Q: The target is a LytTR family transcriptional regulator from Eubacteriales.

Target sequence: MRVNIIENSDTKEIFAEIHCTEVTAEVRRLESYIANFDGRIKGECDREVCYVEIKDILYFESVDNKTFIYTEDKVLTAELRLYEIEKKLSERDFFRCSKSVVVNIGKIVKLKPEISRNIIATLDNGESVVISRRYVPELKRIIGAED

Starting minibinder: QLEREVLVAKARRLHNGKRLGHLNRFAARILQEALGLTPEQIRRAQVYRRDGRLFVEVDGRTFVRDLADLADPNRPIRFRPYRR

Predicted structure:
């Protein structure tokens, strides 16, 4: 497979074309991967279907078998479990920071270690979430803060 | 309404106190409206859970609501002064 990058100052958004002899299952997987790069996640808000851009999501939280999606300006629910969300977003800047939370690393503006060895992450909307100590070593590897 | 569910969910997960300004913004908005808090009070207020009740402390005053009542969509969101 060849990949070309074409830089043009008149291009207003990233787009991609897949040129293939035959549309196989592998081609469909590649299509899905590219489409999910800047894609949306389907949620529910006030009993209506709502789509949210993945880049706008601050974090996901599982509470009593319900998955909340928290964005800058709205809250939604999803029909996905956190492990399904991790899999769906595995190539994105999302990180499971506890058994109940998957956070957008790109939204973290401050990390504060605690004596408990947890880390308090402050998000760009001012909200804080806890990165449980079990998940701290993986976080440090991802952000390059290894000792 | 979904924001109320968020408030209940966040309240149930409060093991330690948290500044209201660090709480989920939608949950914090409900508390701000229910208590009539100013932006400065929101930054300094503390929220915590104890004995199945949600407490908000601000400027030397404490307010309380039972989580069971907060979770009931048929009951208004109202807090009462708490005295020891």

None of these binders has been made or tested, so all structures and binding effects are predictions.

Binder K10, in the first helix, forms salt bridges with target E61 and E127, hydrogen-bonds to Y59 and rests against Y70. Should K10Y be considered a downgrade from the starting design?

A: Yes, a large predicted downgrade, with no reliable placement on the target. Tyrosine removes the positive charge between two glutamates, and its ring probably fits poorly where a slender lysine sits.

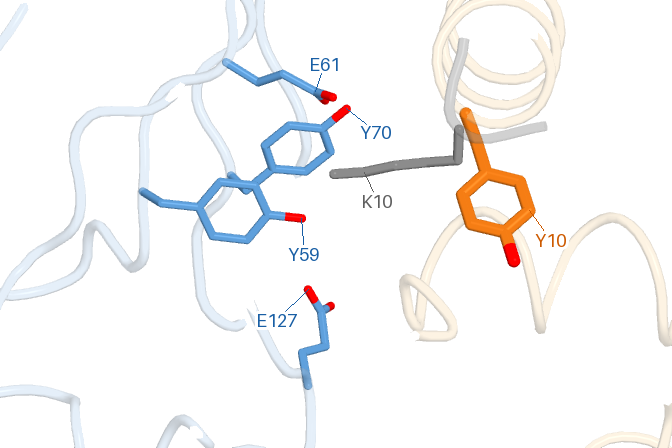
K10Y, with the old side chain in gray, the new one in orange, and target Y59, E61, Y70 and E127 in blue. Dashes in these pictures mark polar contacts in a single prediction; only those that persist from model to model count as bonds in the text.

Q: Binder A9, in the same helix, touches target V63. Does A9R gain or lose affinity compared with the best design so far?

A: Neither; predicted affinity is conserved, and the swap is not kept. Arginine hydrogen-bonds to the backbone of target V63 and D64 and lies against V63, K66 and F68. The nearby positive charge of K66 may offset those gains, as may the loss of binder K10's bond to target Y59.

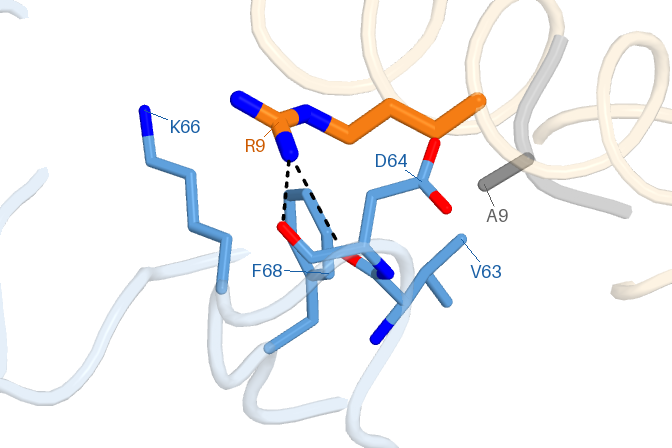
A9R with target V63, D64, K66 and F68.

Q: Binder G21, in a loop, grazes target G126 and E127. How does G21Y look for binding?

A: Unremarkable, with predicted binding about the same, so glycine stays. The tyrosine finds no lasting contact with the target, which probably explains why its extra surface adds nothing.

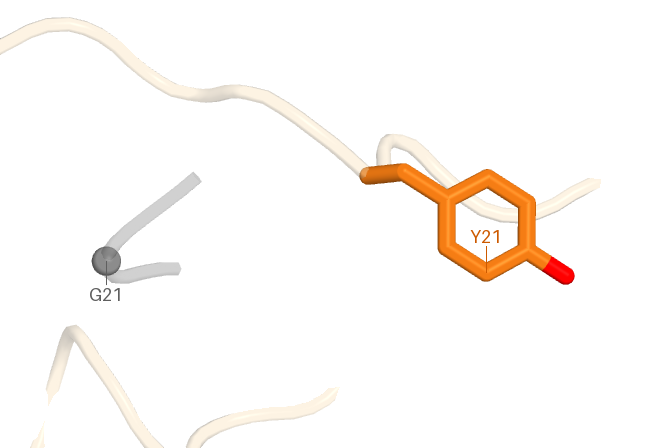
G21Y, with the earlier binder overlaid on the mutant's pose.

Q: Consider E5L, which replaces a first-helix glutamate that forms a salt bridge with target K66. Does it raise, lower or preserve binding?

A: It lowers predicted binding, and the mutant's position on the target becomes uncertain. Leucine cannot pair with the lysine's charge, and a greasy side chain seems to be no substitute.

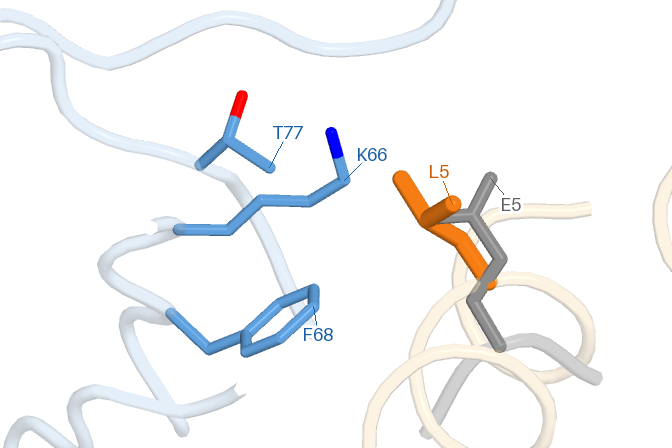
E5L with target K66, F68 and T77.

Q: Binder L23, in the loop, only brushes target E127. Relative to the best design so far, is L23N tighter or looser?

A: Looser in the prediction, with no well-defined complex. So faint a contact does not explain the loss. A large, mostly nonpolar side chain may help hold the binder's loop in shape.

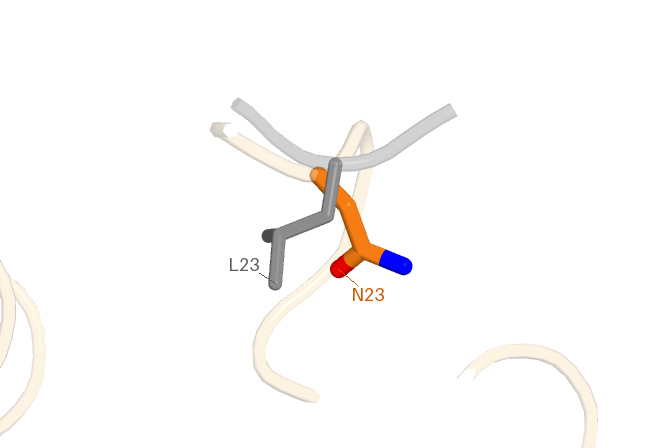
The L23N swap in the binder.

Q: Binder N24, also in the loop, sits against target Y70 and E127. What is the expected affinity change for N24Y?

A: A large decrease is expected, and no dependable bound arrangement emerges. The small asparagine shares both target neighbours with binder K10, so a tyrosine ring may crowd that polar cluster.

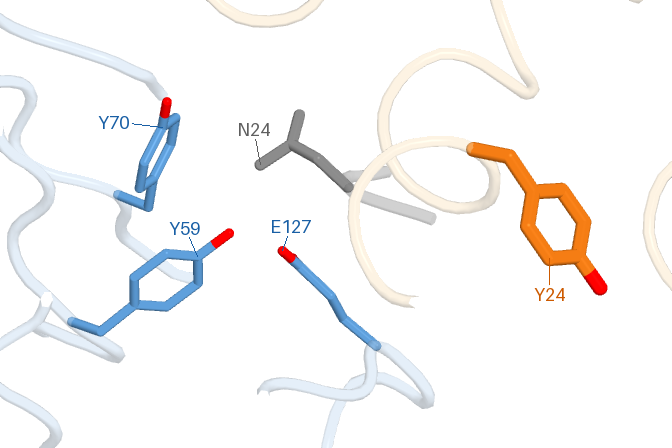
N24Y overlaid on the earlier design's pose, with target Y59, Y70 and E127.

Q: Binder E3, early in the first helix, leans on target V75. Should E3N count as a downgrade?

A: Yes, a predicted downgrade, with the docking left uncertain. The shorter asparagine may not reach the valine, and it generally supports a helix less well than glutamate. Either effect could contribute.

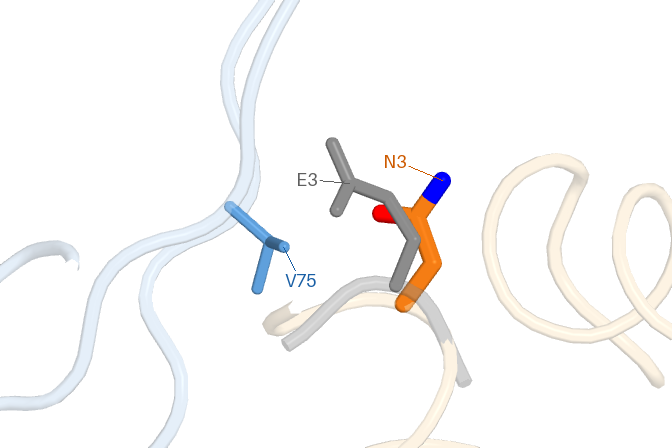
E3N with target V75.

Q: E5R puts a positive charge in place of the binder glutamate paired with target K66. Does this mutant gain or lose affinity?

A: It loses predicted affinity and has no settled pose. Arginine may repel the lysine, but neutral leucine also loses here, so the missing salt bridge is the simplest explanation for both.

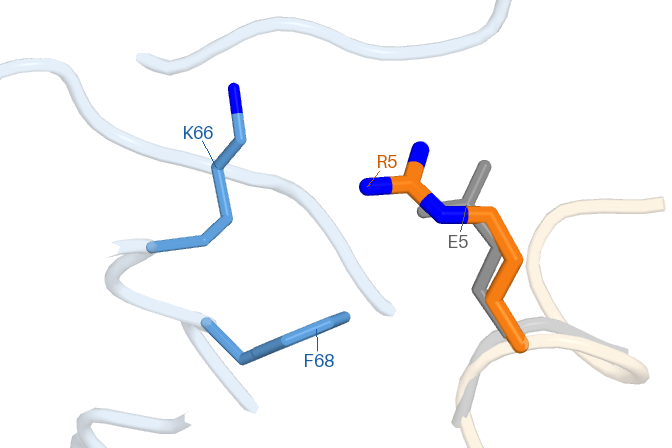
E5R with target K66 and F68.

Q: K10E reverses the charge of the binder lysine that bridges target E61 and E127. How does that look for binding?

A: Poor; computed binding deteriorates, and the binder cannot be placed with confidence. The swap would put a third acid beside two others, probably turning attraction into repulsion.

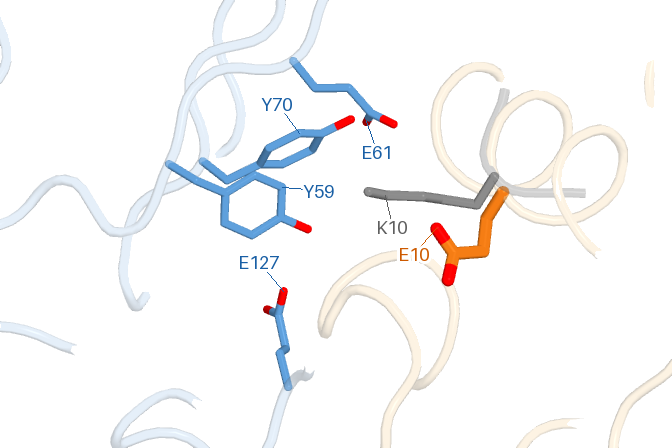
K10E with target Y59, E61, Y70 and E127.

Q: Consider K10W, replacing that same lysine among target Y59, E61, Y70 and E127. Does it raise, lower or preserve binding?

A: It sharply lowers predicted binding, leaving no trustworthy pose. Tyrosine, glutamate and tryptophan all remove the positive charge. The two aromatics fare worse even than the charge reversal, which suggests that bulk carries a penalty of its own.

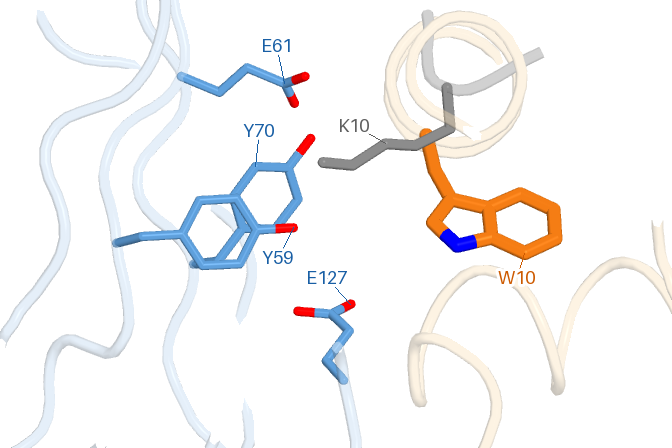
K10W with target Y59, E61, Y70 and E127.

Q: Binder V6, in the first helix, nestles against target F68, Y70 and V75. Is V6F a tighter or a looser binder?

A: Much looser, by prediction, and how it would sit is unclear. Phenylalanine is chemically suited to this hydrophobic patch, so size is the likelier problem. Valine may already fill the space, leaving a ring to push the helix away.

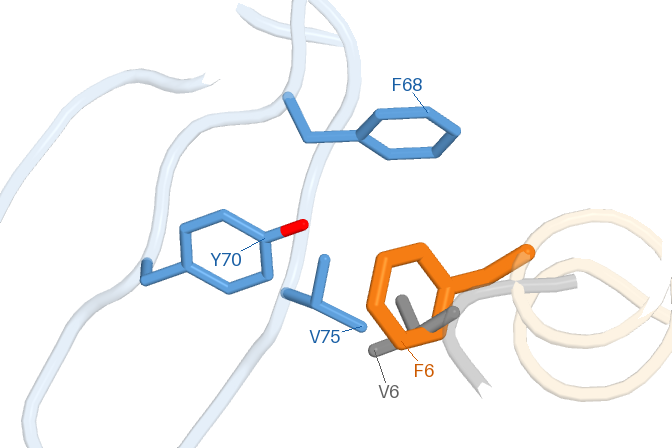
V6F with target F68, Y70 and V75.

Q: What affinity change is expected for G21H, at the loop glycine that skims target G126 and E127?

A: None to speak of in the prediction, and the swap is set aside. Like tyrosine, histidine makes no persistent target contact. The position appears to tolerate a ring without benefiting from it.

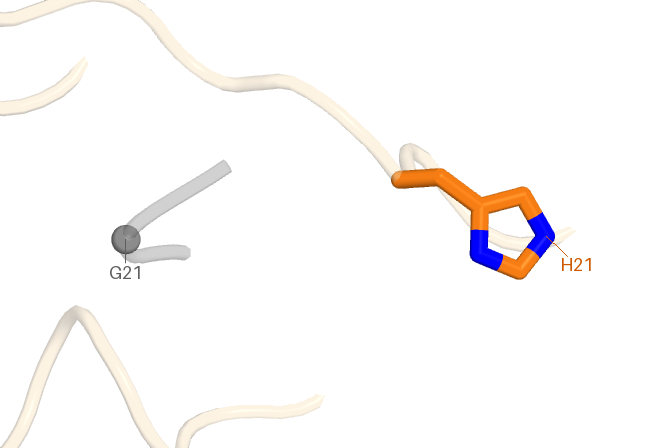
G21H, with the earlier binder overlaid on the mutant's pose.

Q: A9K lengthens the binder alanine that touches target V63. Should it be considered a downgrade?

A: Yes, a predicted downgrade, so the starting sequence remains the best design so far. The mutant has no reliable pose. Lysine may meet repulsion from target K66 without the compensating backbone hydrogen bonds that arginine makes.

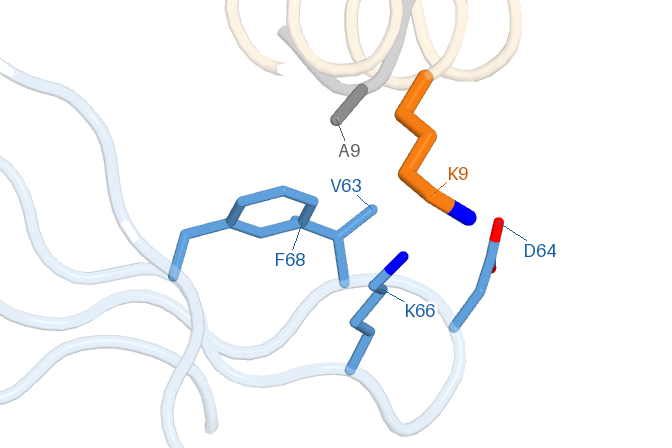
A9K with target V63, D64, K66 and F68.

Q: Binder F26, in the second helix, lies against target D73, K74 and V75. Does F26I gain or lose affinity?

A: It gains predicted affinity and becomes the best design so far. Isoleucine keeps the same neighbours. Elsewhere, binder R13 gains a salt bridge to target E61 and binder R25 settles against target N125, while binder L2 loses touch with target F68. The smaller side chain may let the binder seat itself better.

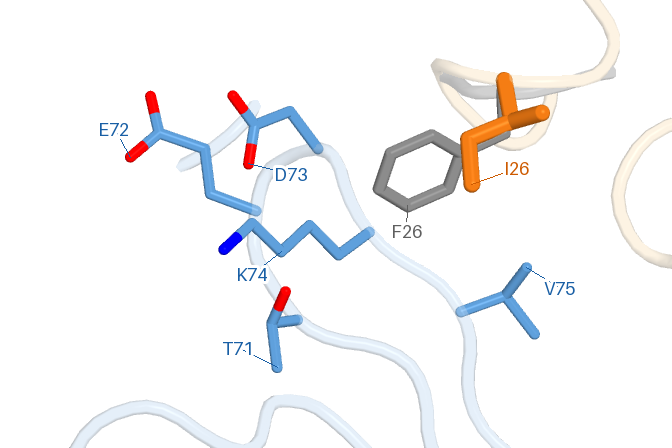
F26I with target T71, E72, D73, K74 and V75.

Q: With F26I carried forward, how does L23Y look, at the loop leucine that lightly contacts target E127?

A: Promising: predicted binding improves, and the swap is kept. Tyrosine also only brushes E127, so its own contacts do not explain the gain, though binder L2 again meets target F68. Together with the loss for asparagine, this suggests that a large side chain here supports the loop.

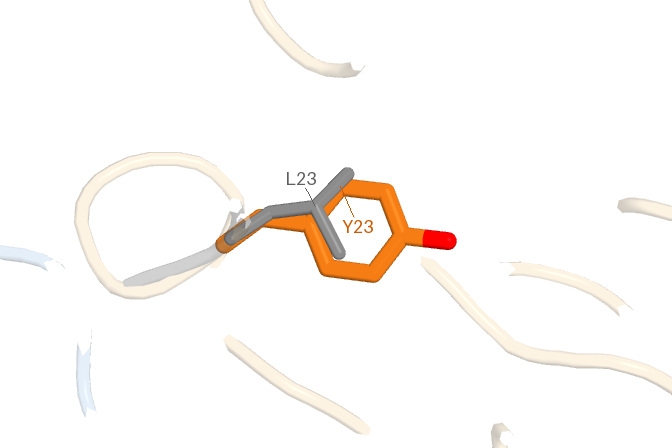
The L23Y swap in the binder.

Q: Consider H22F on top of L23Y/F26I. Binder H22, in the loop, hydrogen-bonds through its backbone to target S128. Does the swap raise, lower or preserve binding?

A: It greatly lowers predicted binding, so histidine stays. No convincing complex emerges. Phenylalanine has the same backbone, so those bonds alone do not explain the loss. The polar histidine ring may help the loop adopt the shape that pairs with the target strand.

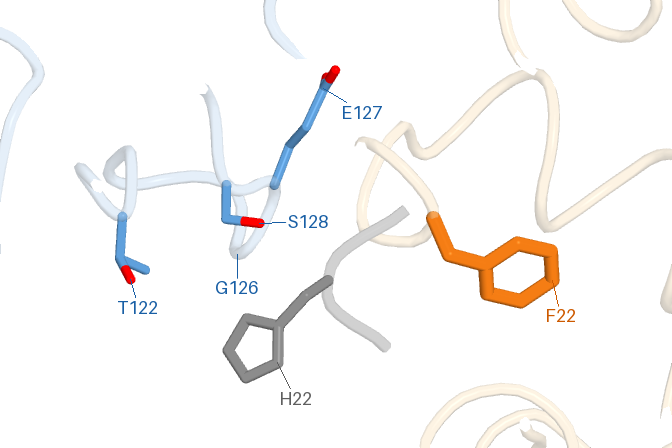
H22F overlaid on the earlier design's pose, with target T122, G126, E127 and S128.

Q: Binder K18, in the loop, hydrogen-bonds to target S128, including its backbone. Relative to L23Y/F26I, is the mutant adding K18I tighter or looser?

A: Tighter, as modelled, and it becomes the best design so far. The contacts do not account for this: isoleucine has no steady partner on the target, binder V6 loses contact with target F68, and binder H22 loses a bond to target S128. An effect on the binder's own conformation is possible.

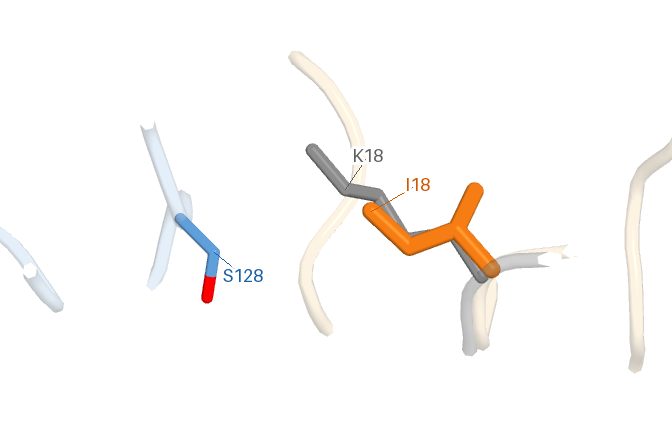
K18I with target S128.

Q: In K18I/L23Y/F26I, binder A9 still touches target V63. What is the expected affinity change on adding A9H?

A: An increase is expected, and the swap is kept. Histidine hydrogen-bonds to target E61 and Y70 while resting against V63 and F68, and binder V6 regains target F68. A compact, largely neutral ring seems to suit this mixed polar and hydrophobic site, without the full positive charge that arginine or lysine would bring near target K66.

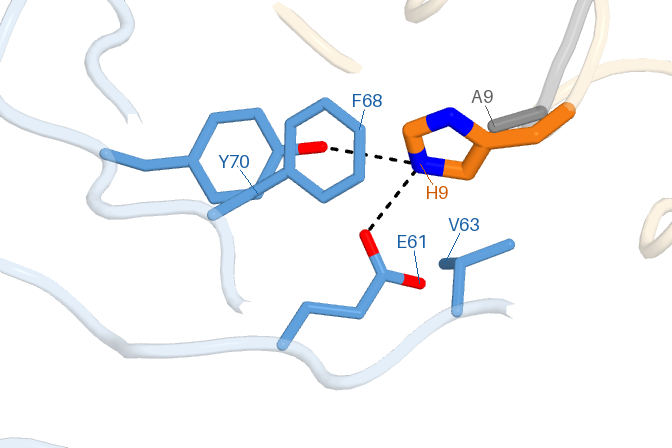
A9H with target E61, V63, F68 and Y70.

Q: Which design comes out best overall?

A: A9H/K18I/L23Y/F26I. It is predicted to bind far better than the start, and its interface is modelled with confidence.

Final sequence: QLEREVLVHKARRLHNGIRLGHYNRIAARILQEALGLTPEQIRRAQVYRRDGRLFVEVDGRTFVRDLADLADPNRPIRFRPYRR

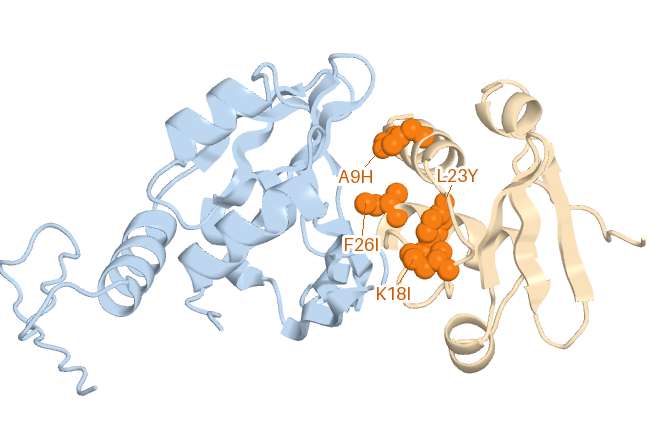
The whole final complex, with the target in pale blue, the binder in pale orange, and the side chains changed by A9H/K18I/L23Y/F26I as orange spheres.

Q: What does this target want from a binder?

A: The predictions favor a first helix that lays modest hydrophobic side chains, binder L2 and V6, on the target patch around F68, Y70 and V75. From the second helix, binder position 26 reaches the same patch, and isoleucine does better there than phenylalanine.

Around that patch, they favor matched charges and hydrogen bonds: binder K10 between target E61 and E127, binder E5 opposite target K66, and binder H9 bonding to target E61 and Y70. Binder R13 also pairs with target E61, though no swap tests its importance.

In the binder's loop, they favor keeping H22, whose backbone pairs with target S128, and the small, polar N24, which bonds to target Y59 and E127. Binder I18 and Y23 help despite little or no target contact, while rings at position 21 add nothing.

The largest predicted losses come from putting bulky aromatics at binder positions 6, 10 and 24, or phenylalanine at 22. The predictions also argue against removing or reversing the charges at 5 and 10, placing lysine at 9, or placing asparagine at 3 or 23.